# Designing a nanobody against Gp52

The target, Gp52: MSVITDRFEAVDESGNKYNVVVRQDVIDTSTFAEQSSELSLKEYRLSNGEPLNRVSENVFRLVRSGVEITRI

The starting nanobody, numbered sequentially along its chain: QVQLVESGGGSVQAGGSLRLSCVASGDTFRIEFLGWFRQAPGKEREGVAALRTSDGSTYYADSVKGRFTVSLDNAKNTVYLQMNSLKPEDTALYYCAAVARAPGSSDPKIYDGYWGQGTQVTVSA

Structure prediction before any mutation:
């Protein structure tokens, strides 16, 4: 079950501002190869729920539109 | 960065088959898991099937075992979902998803999730 672990503002090239929510979960991957393992998964979304894909440390891309936004 | 583009969705009658494709591009060597999620109207997103890229091991949700097969073509960086014996309850928006090591991270336990835009599958009774 994922929980919100961070929130921050970001801005696009036009100066529009966005509120980003970071969700984090611990994923059990042991079912894949009989090996016990866990990993920490981060997901980024706008506060309205739209998914973001992380491009670099501070840059994210809106999945739906392709617009890039940068953490302030 | 990792980019994911799905295709292959459509409408089919119950009992039919469809094959979804998802092409991964960019830093694909960072990807440790590729798979499929789905979301039906009014329901939460659920995992359907996934594959670990290092050894090809697979996971399937109980509701799709025996009917769906996930596979990977490494040469094309493409994961497939073969869906057979489709039922109306399989109707959903299907998303390709990847779990990849975070770019530039010194923490080996941190992974980022990546999503495609989704492809619609509709199964008529």
């Amino acid at each position: 079950m994922s929980v919100i672990t961070d929130r921050f503002e970001a801005v696009d090239e036009s100066g529009n501002k966005y509120n980003v929510v970071v969700r984090q979960d611990v994923i059990d991957t042991s079912t894949f190869a009989e090996q016990s393992s866990e990993l920490s998964l981060k997901e980024y979304r706008l506060s309205n729920g739209e998914p973001l894909n992380r491009v670099s440390e501070n840059v994210f891309r809106l999945v739906r539109s392709g617009v890039e936004i940068t953490r302030i | 960065q990792v980019q994911l583009v799905e295709s292959g969705g459509g409408s089919v009658q119950a009992g039919g088959s469809l094959r979804l494709s998802c092409v991964a591009s960019g830093d694909t060597f960072r990807i440790e898991f590729l798979g499929w999620f789905r979301q039906a109207p009014g329901k939460e997103r659920e995992g359907v099937a996934a594959l670990r890229t290092s050894d090809g091991s697979t996971y399937y949700a109980d509701s799709v075992k025996g009917r769906f097969t996930v596979s990977l073509d490494n040469a094309k960086n493409t994961v497939y979902l073969q869906m057979n014996s489709l039922k109306p309850e399989d109707t959903a928006l299907y998303y390709c998803a990847a779990v990849a090591r975070a770019p530039g991270s010194s923490d080996p336990k941190i992974y980022d999730g990546y999503w495609g835009q989704g492809t619609q599958v509709t199964v008529s009774a």

Nothing here has been measured: all structures and effects on binding are computed predictions.

## The binder's CDR loops

Problem: With F33V in CDR1 and R52Y in CDR2, is the binder predicted to become less sticky toward Gp52?

Solution: Yes, far less sticky. In the starting design, binder F33 rests against target T29, F32 and L39, while binder R52 touches target F32 and hydrogen-bonds to the T29 backbone. The variant has no reliable pose, so neither mutation can be singled out. The template, meaning the best design so far, remains the starting sequence.

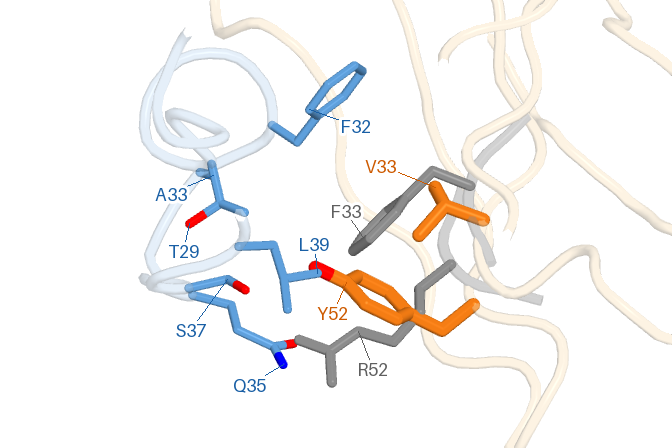
F33V and R52Y near target T29, F32 and L39, with old side chains gray, new ones orange and target residues blue. In every panel, a dashed line is a polar contact in that particular model; the text goes by what most predictions agree on, which may be fewer bonds.

Problem: How does P103I, in CDR3, look for binding?

Solution: Promising: predicted binding improves, and this variant becomes the template. The proline lies against target R54, whereas the isoleucine makes no consistent contact. Elsewhere, binder D112 gains a hydrogen bond to target Y44. Removing proline's backbone constraint may let the loop settle better.

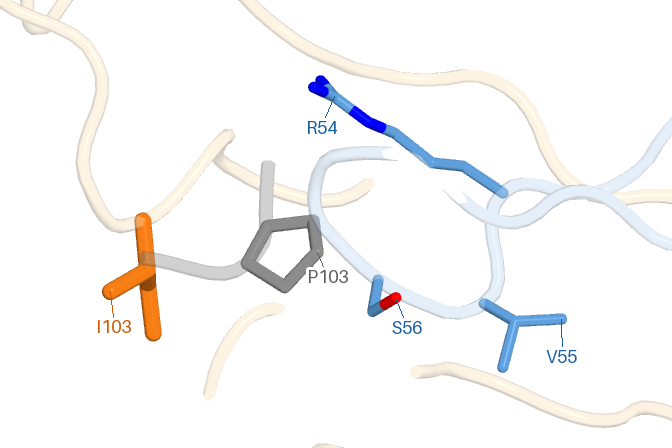
P103I beside target R54, V55 and S56.

## Around target Y44 and R54

Problem: Do Y59E in CDR2 and D112Y in CDR3 bring stronger predicted binding than the template's?

Solution: No, it weakens, and both are dropped. Binder Y59 leans on target F32, which glutamate only grazes. Tyrosine at 112 lies against target K42, Y44 and R54 but loses aspartate's hydrogen bond to Y44 and salt bridge to R54. Binder F33, A50 and S57 also lose contacts, so either mutation could be responsible.

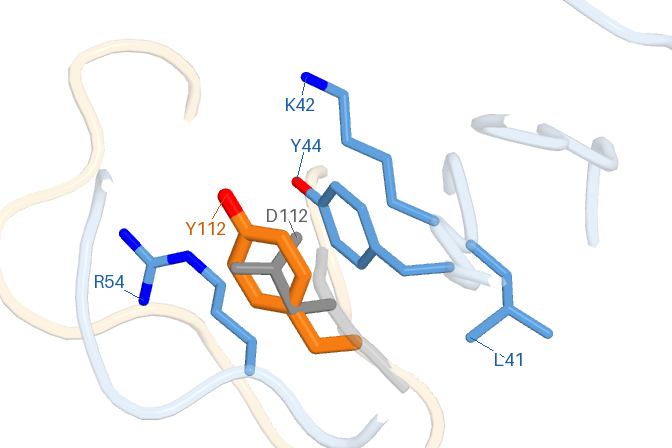
D112Y among target K42, Y44 and R54.

Problem: Are the CDR3 mutations I110D and D112Q any cause for worry?

Solution: Yes, binding is predicted to worsen greatly, and neither is kept. In the template, binder I110 rests on target K42 and binder D112 pairs with target R54. The variant gives up both a hydrophobic side chain and that charge pair, but its pose is too uncertain to show which matters.

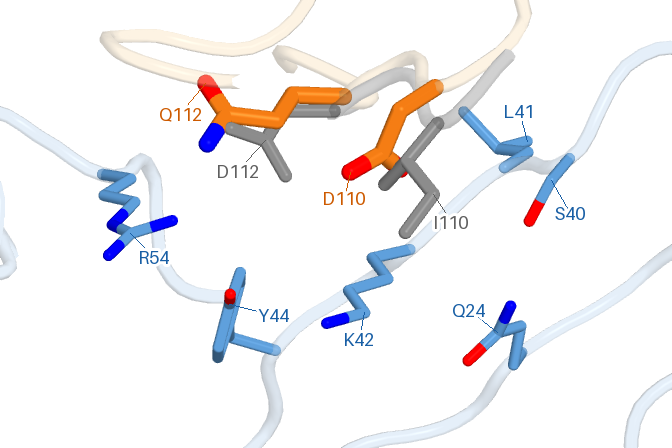
I110D and D112Q near target K42, Y44 and R54.

Problem: Choose one label for D112H: beneficial, detrimental or neutral.

Solution: Detrimental to predicted binding, so D112 stays. Histidine touches target K42, Y44 and R54, yet forms neither the hydrogen bond nor the salt bridge. With only one mutation involved, we can infer that this site prefers a carboxylate to a ring.

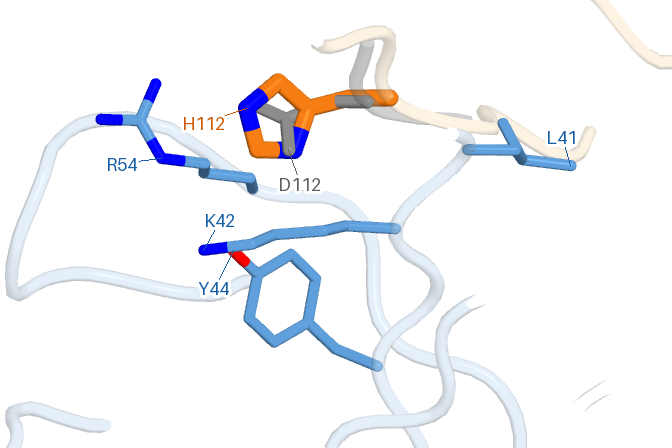
D112H among target K42, Y44 and R54.

Problem: With D112E and G113R in CDR3, is the binder expected to be less sticky?

Solution: No, it is predicted to be stickier, and both enter the template. Glutamate preserves the bonds to target Y44 and R54. Arginine keeps glycine's backbone hydrogen bonding with target K42, adds packing against L41 and E43, and forms a salt bridge with E43. Binder I103 and W115 gain contacts while F33 and A50 lose some. The new charge pair is a plausible contributor, though it is not tested alone.

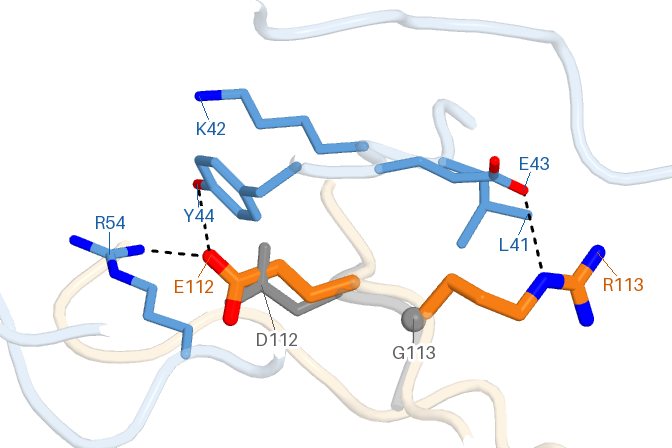
D112E and G113R beside target L41, E43, Y44 and R54.

## The target's F32 loop and nearby strand

Problem: How do Y59F in CDR2 and Y111F in CDR3 look for binding?

Solution: Unremarkable: predicted binding is about the same, and the template stands. Binder position 59 loses only a faint contact with target T31. At 111, phenylalanine lies against target L39 and L41 where tyrosine meets I27 and L41, and backbone hydrogen bonds to S40 and K42 persist. Both hydroxyls appear dispensable.

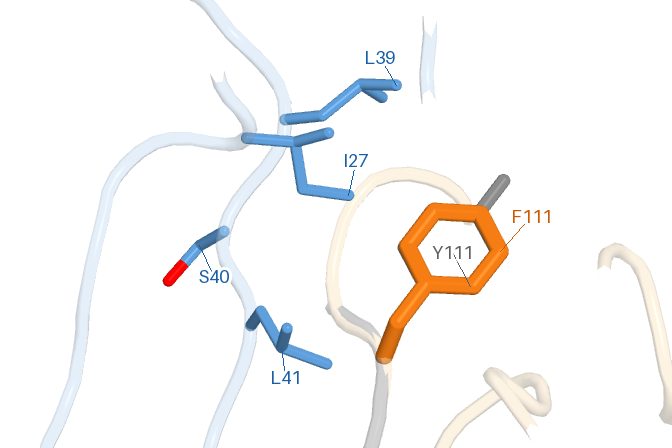
Y111F near target I27, L39 and L41.

Problem: Does S57F, in CDR2, bring stronger predicted binding?

Solution: No, it roughly matches the template, which keeps serine. Neither residue holds a lasting contact with the target here, so the added ring seems to find nothing to grip.

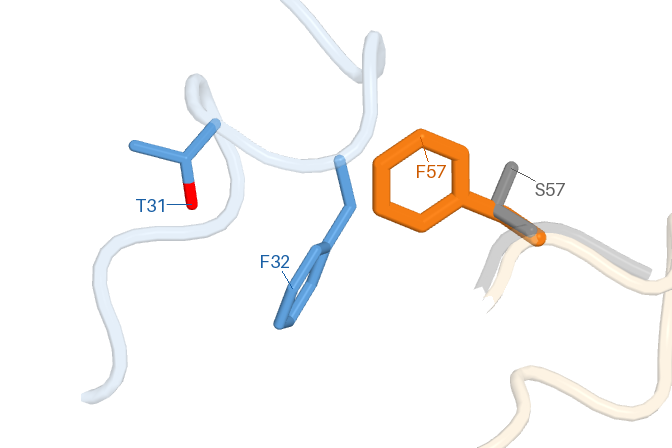
S57F near target T31 and F32.

Problem: Should F33R in CDR1 and K109G in CDR3 concern us?

Solution: No, they seem to leave predicted binding alone, and neither is adopted. Binder position 33 trades contact with target T29 for packing on F32 and a salt bridge to E34. Binder R52 also pairs with E34, and binder S57 reaches target F32. Glycine at 109 loses lysine's salt bridge to target E38 and only brushes S40. Gains and losses may cancel.

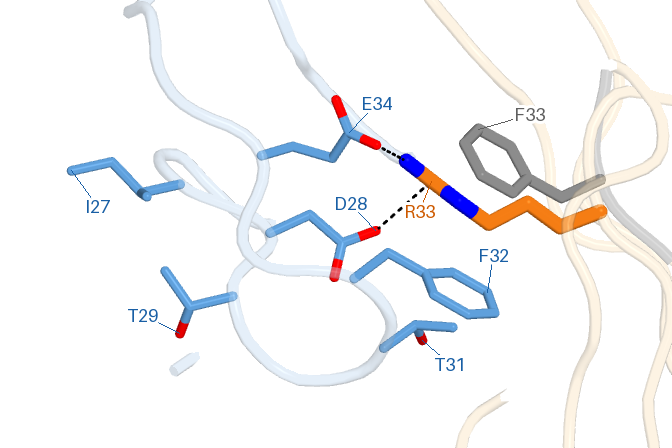
F33R near target T29, F32 and E34.

## CDR3 along the target's strands

Problem: Is the reversion I103P beneficial, detrimental or neutral?

Solution: Detrimental in the prediction, so isoleucine stays. In this template, binder I103 rests on target R54 and S56 and makes a backbone hydrogen bond to R54. Proline keeps none of this. Binder E112 also loses target Y44, and binder Y114 its bond to the R54 backbone, suggesting that position 103 helps seat the whole loop.

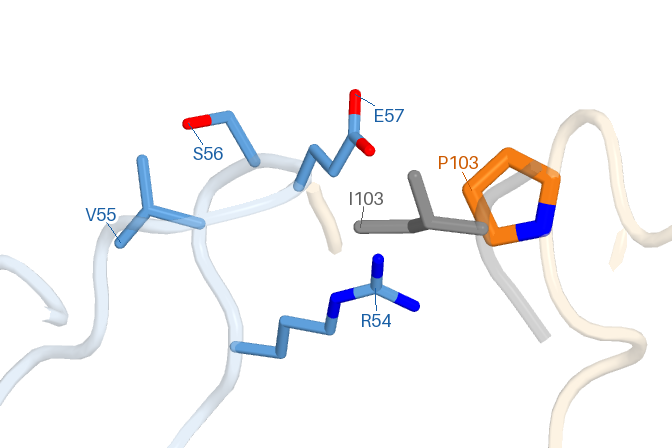
I103P beside target R54 and S56.

Problem: Does I110V, in CDR3, make the binder less sticky?

Solution: No, it is modelled as about equally sticky, and I110 remains. Both side chains lie against target K42, and binder Y111 picks up target L39. The smaller valine apparently suffices to cover the lysine's hydrocarbon stem.

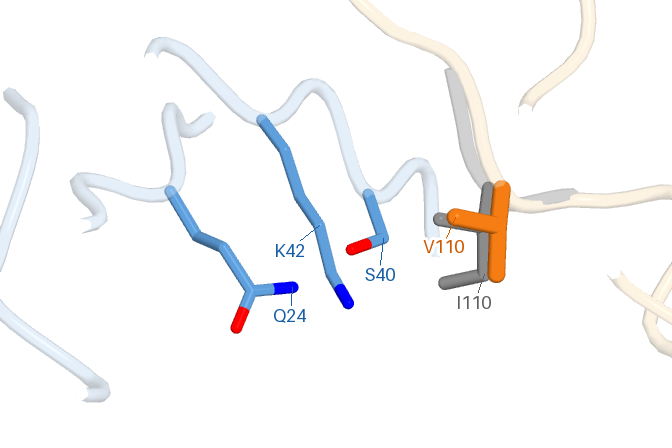
I110V near target S40 and K42.

Problem: How do V99M and K109R, both in CDR3, look for binding?

Solution: Promising: computed binding improves, and both join the template. Methionine, like valine, sits against target L41. Arginine gives up lysine's salt bridge to target E38 and makes a backbone hydrogen bond with S40, while binder Y111 shifts from target L41 to L39. A better fit along the strand is possible, but the contacts do not settle which mutation helps.

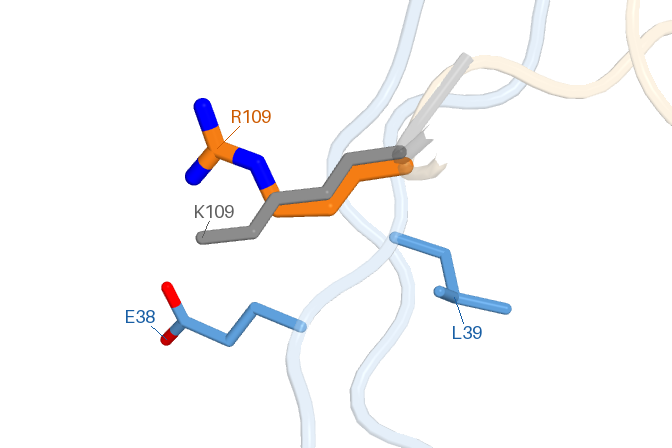
K109R near target E38 and L39.

## CDR2 and CDR3

Problem: Do T58I in CDR2 and R113E in CDR3 bring stronger predicted binding?

Solution: No, it weakens sharply, and both are discarded. Binder position 58 only skims target T31 and F32 either way. Glutamate at 113 retains the packing and backbone bonding, but replaces the salt bridge to target E43 with two negative charges close together. Repulsion is the likelier cause, although T58I cannot be excluded.

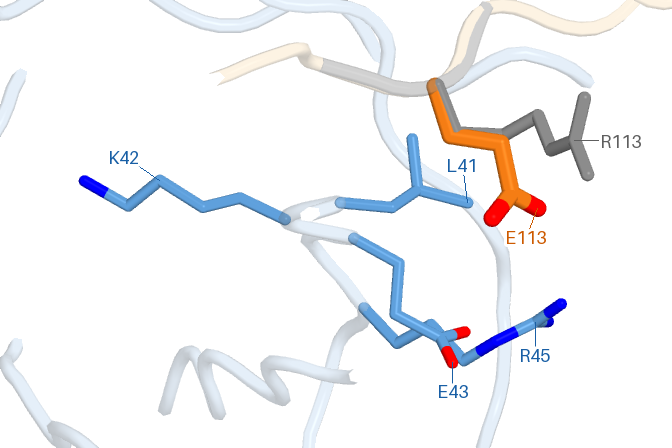
R113E beside target L41, K42 and E43.

Problem: Is there reason to worry about T58E in CDR2 and Y111S in CDR3?

Solution: Yes, binding is expected to worsen, so the template is unchanged. Binder position 58 loses its faint contacts with target T31 and F32. Serine at 111 keeps the backbone bonds to target S40 and K42 but no longer covers L39. Since phenylalanine is tolerated there, the missing ring may matter, though the new charge at 58 could too.

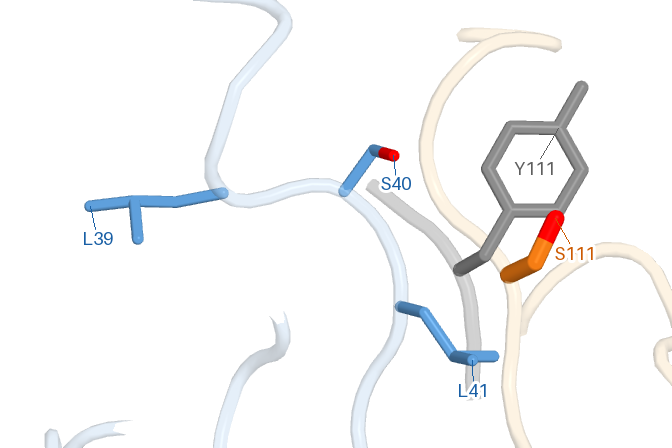
Y111S beside target L39, S40 and L41.

Problem: Which label fits the CDR3 reversion E112D: beneficial, detrimental or neutral?

Solution: Neutral for predicted binding, and E112 stays. Both acids bond to target Y44 and R54, although with aspartate binder I103 loses its hold on R54. Charge seems to matter more than length, which points to G113R as the source of the earlier paired gain.

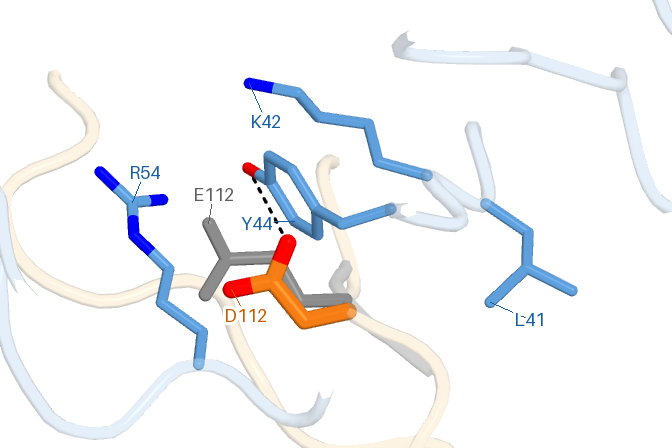
E112D near target Y44 and R54.

Problem: With R52T in CDR2 and I103V in CDR3, is the binder predicted to be less sticky?

Solution: Yes, much less, and neither is kept. Binder R52 only grazes target F32, A33 and Q35, and threonine has no stable contact. Valine at 103 loses isoleucine's contacts with target R54 and S56. Binder F33 leaves target T29, while binder M99, R109 and Y111 add packing. Either mutation may contribute, as the other R52 replacement also belongs to a much poorer variant.

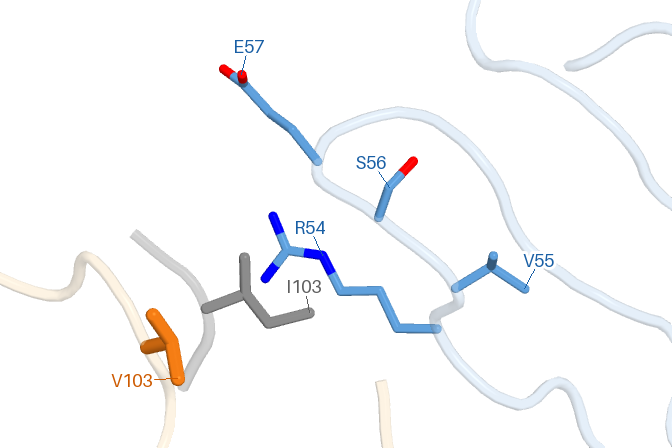
I103V beside target R54 and S56.

## What Gp52 wants from a binder

The best design carries V99M, P103I, K109R, D112E and G113R. Its predicted binding is far better than the starting design's, and its modelled interface is confident.

Final sequence: QVQLVESGGGSVQAGGSLRLSCVASGDTFRIEFLGWFRQAPGKEREGVAALRTSDGSTYYADSVKGRFTVSLDNAKNTVYLQMNSLKPEDTALYYCAAMARAIGSSDPRIYERYWGQGTQVTVSA

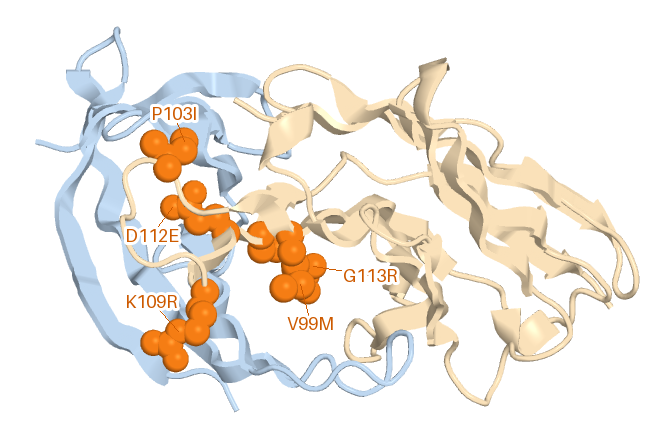
The final complex, with the target pale blue, the binder pale orange and side chains that differ from the start as orange spheres.

The predictions favor a CDR3 whose positions 109, 111 and 113 pair backbone to backbone with target S40 and K42. They favor an acid at binder 112 for target Y44 and R54, arginine at 113 for target E43, and isoleucine at 103 beside target R54 and S56. Binder 111 suits an aromatic ring near target L39, and 110 suits isoleucine or valine against target K42. Binder M99, on target L41, and R109 are favored as a pair. Binder F33 and CDR2 cover target F32, where no mutation tried brings a predicted gain.

The predictions argue against proline at 103 and histidine at 112. Less directly, since the mutations come in pairs, they disfavor other non-acidic residues at 112, an acid at 110 or 113, serine at 111, valine at 103, and replacing R52.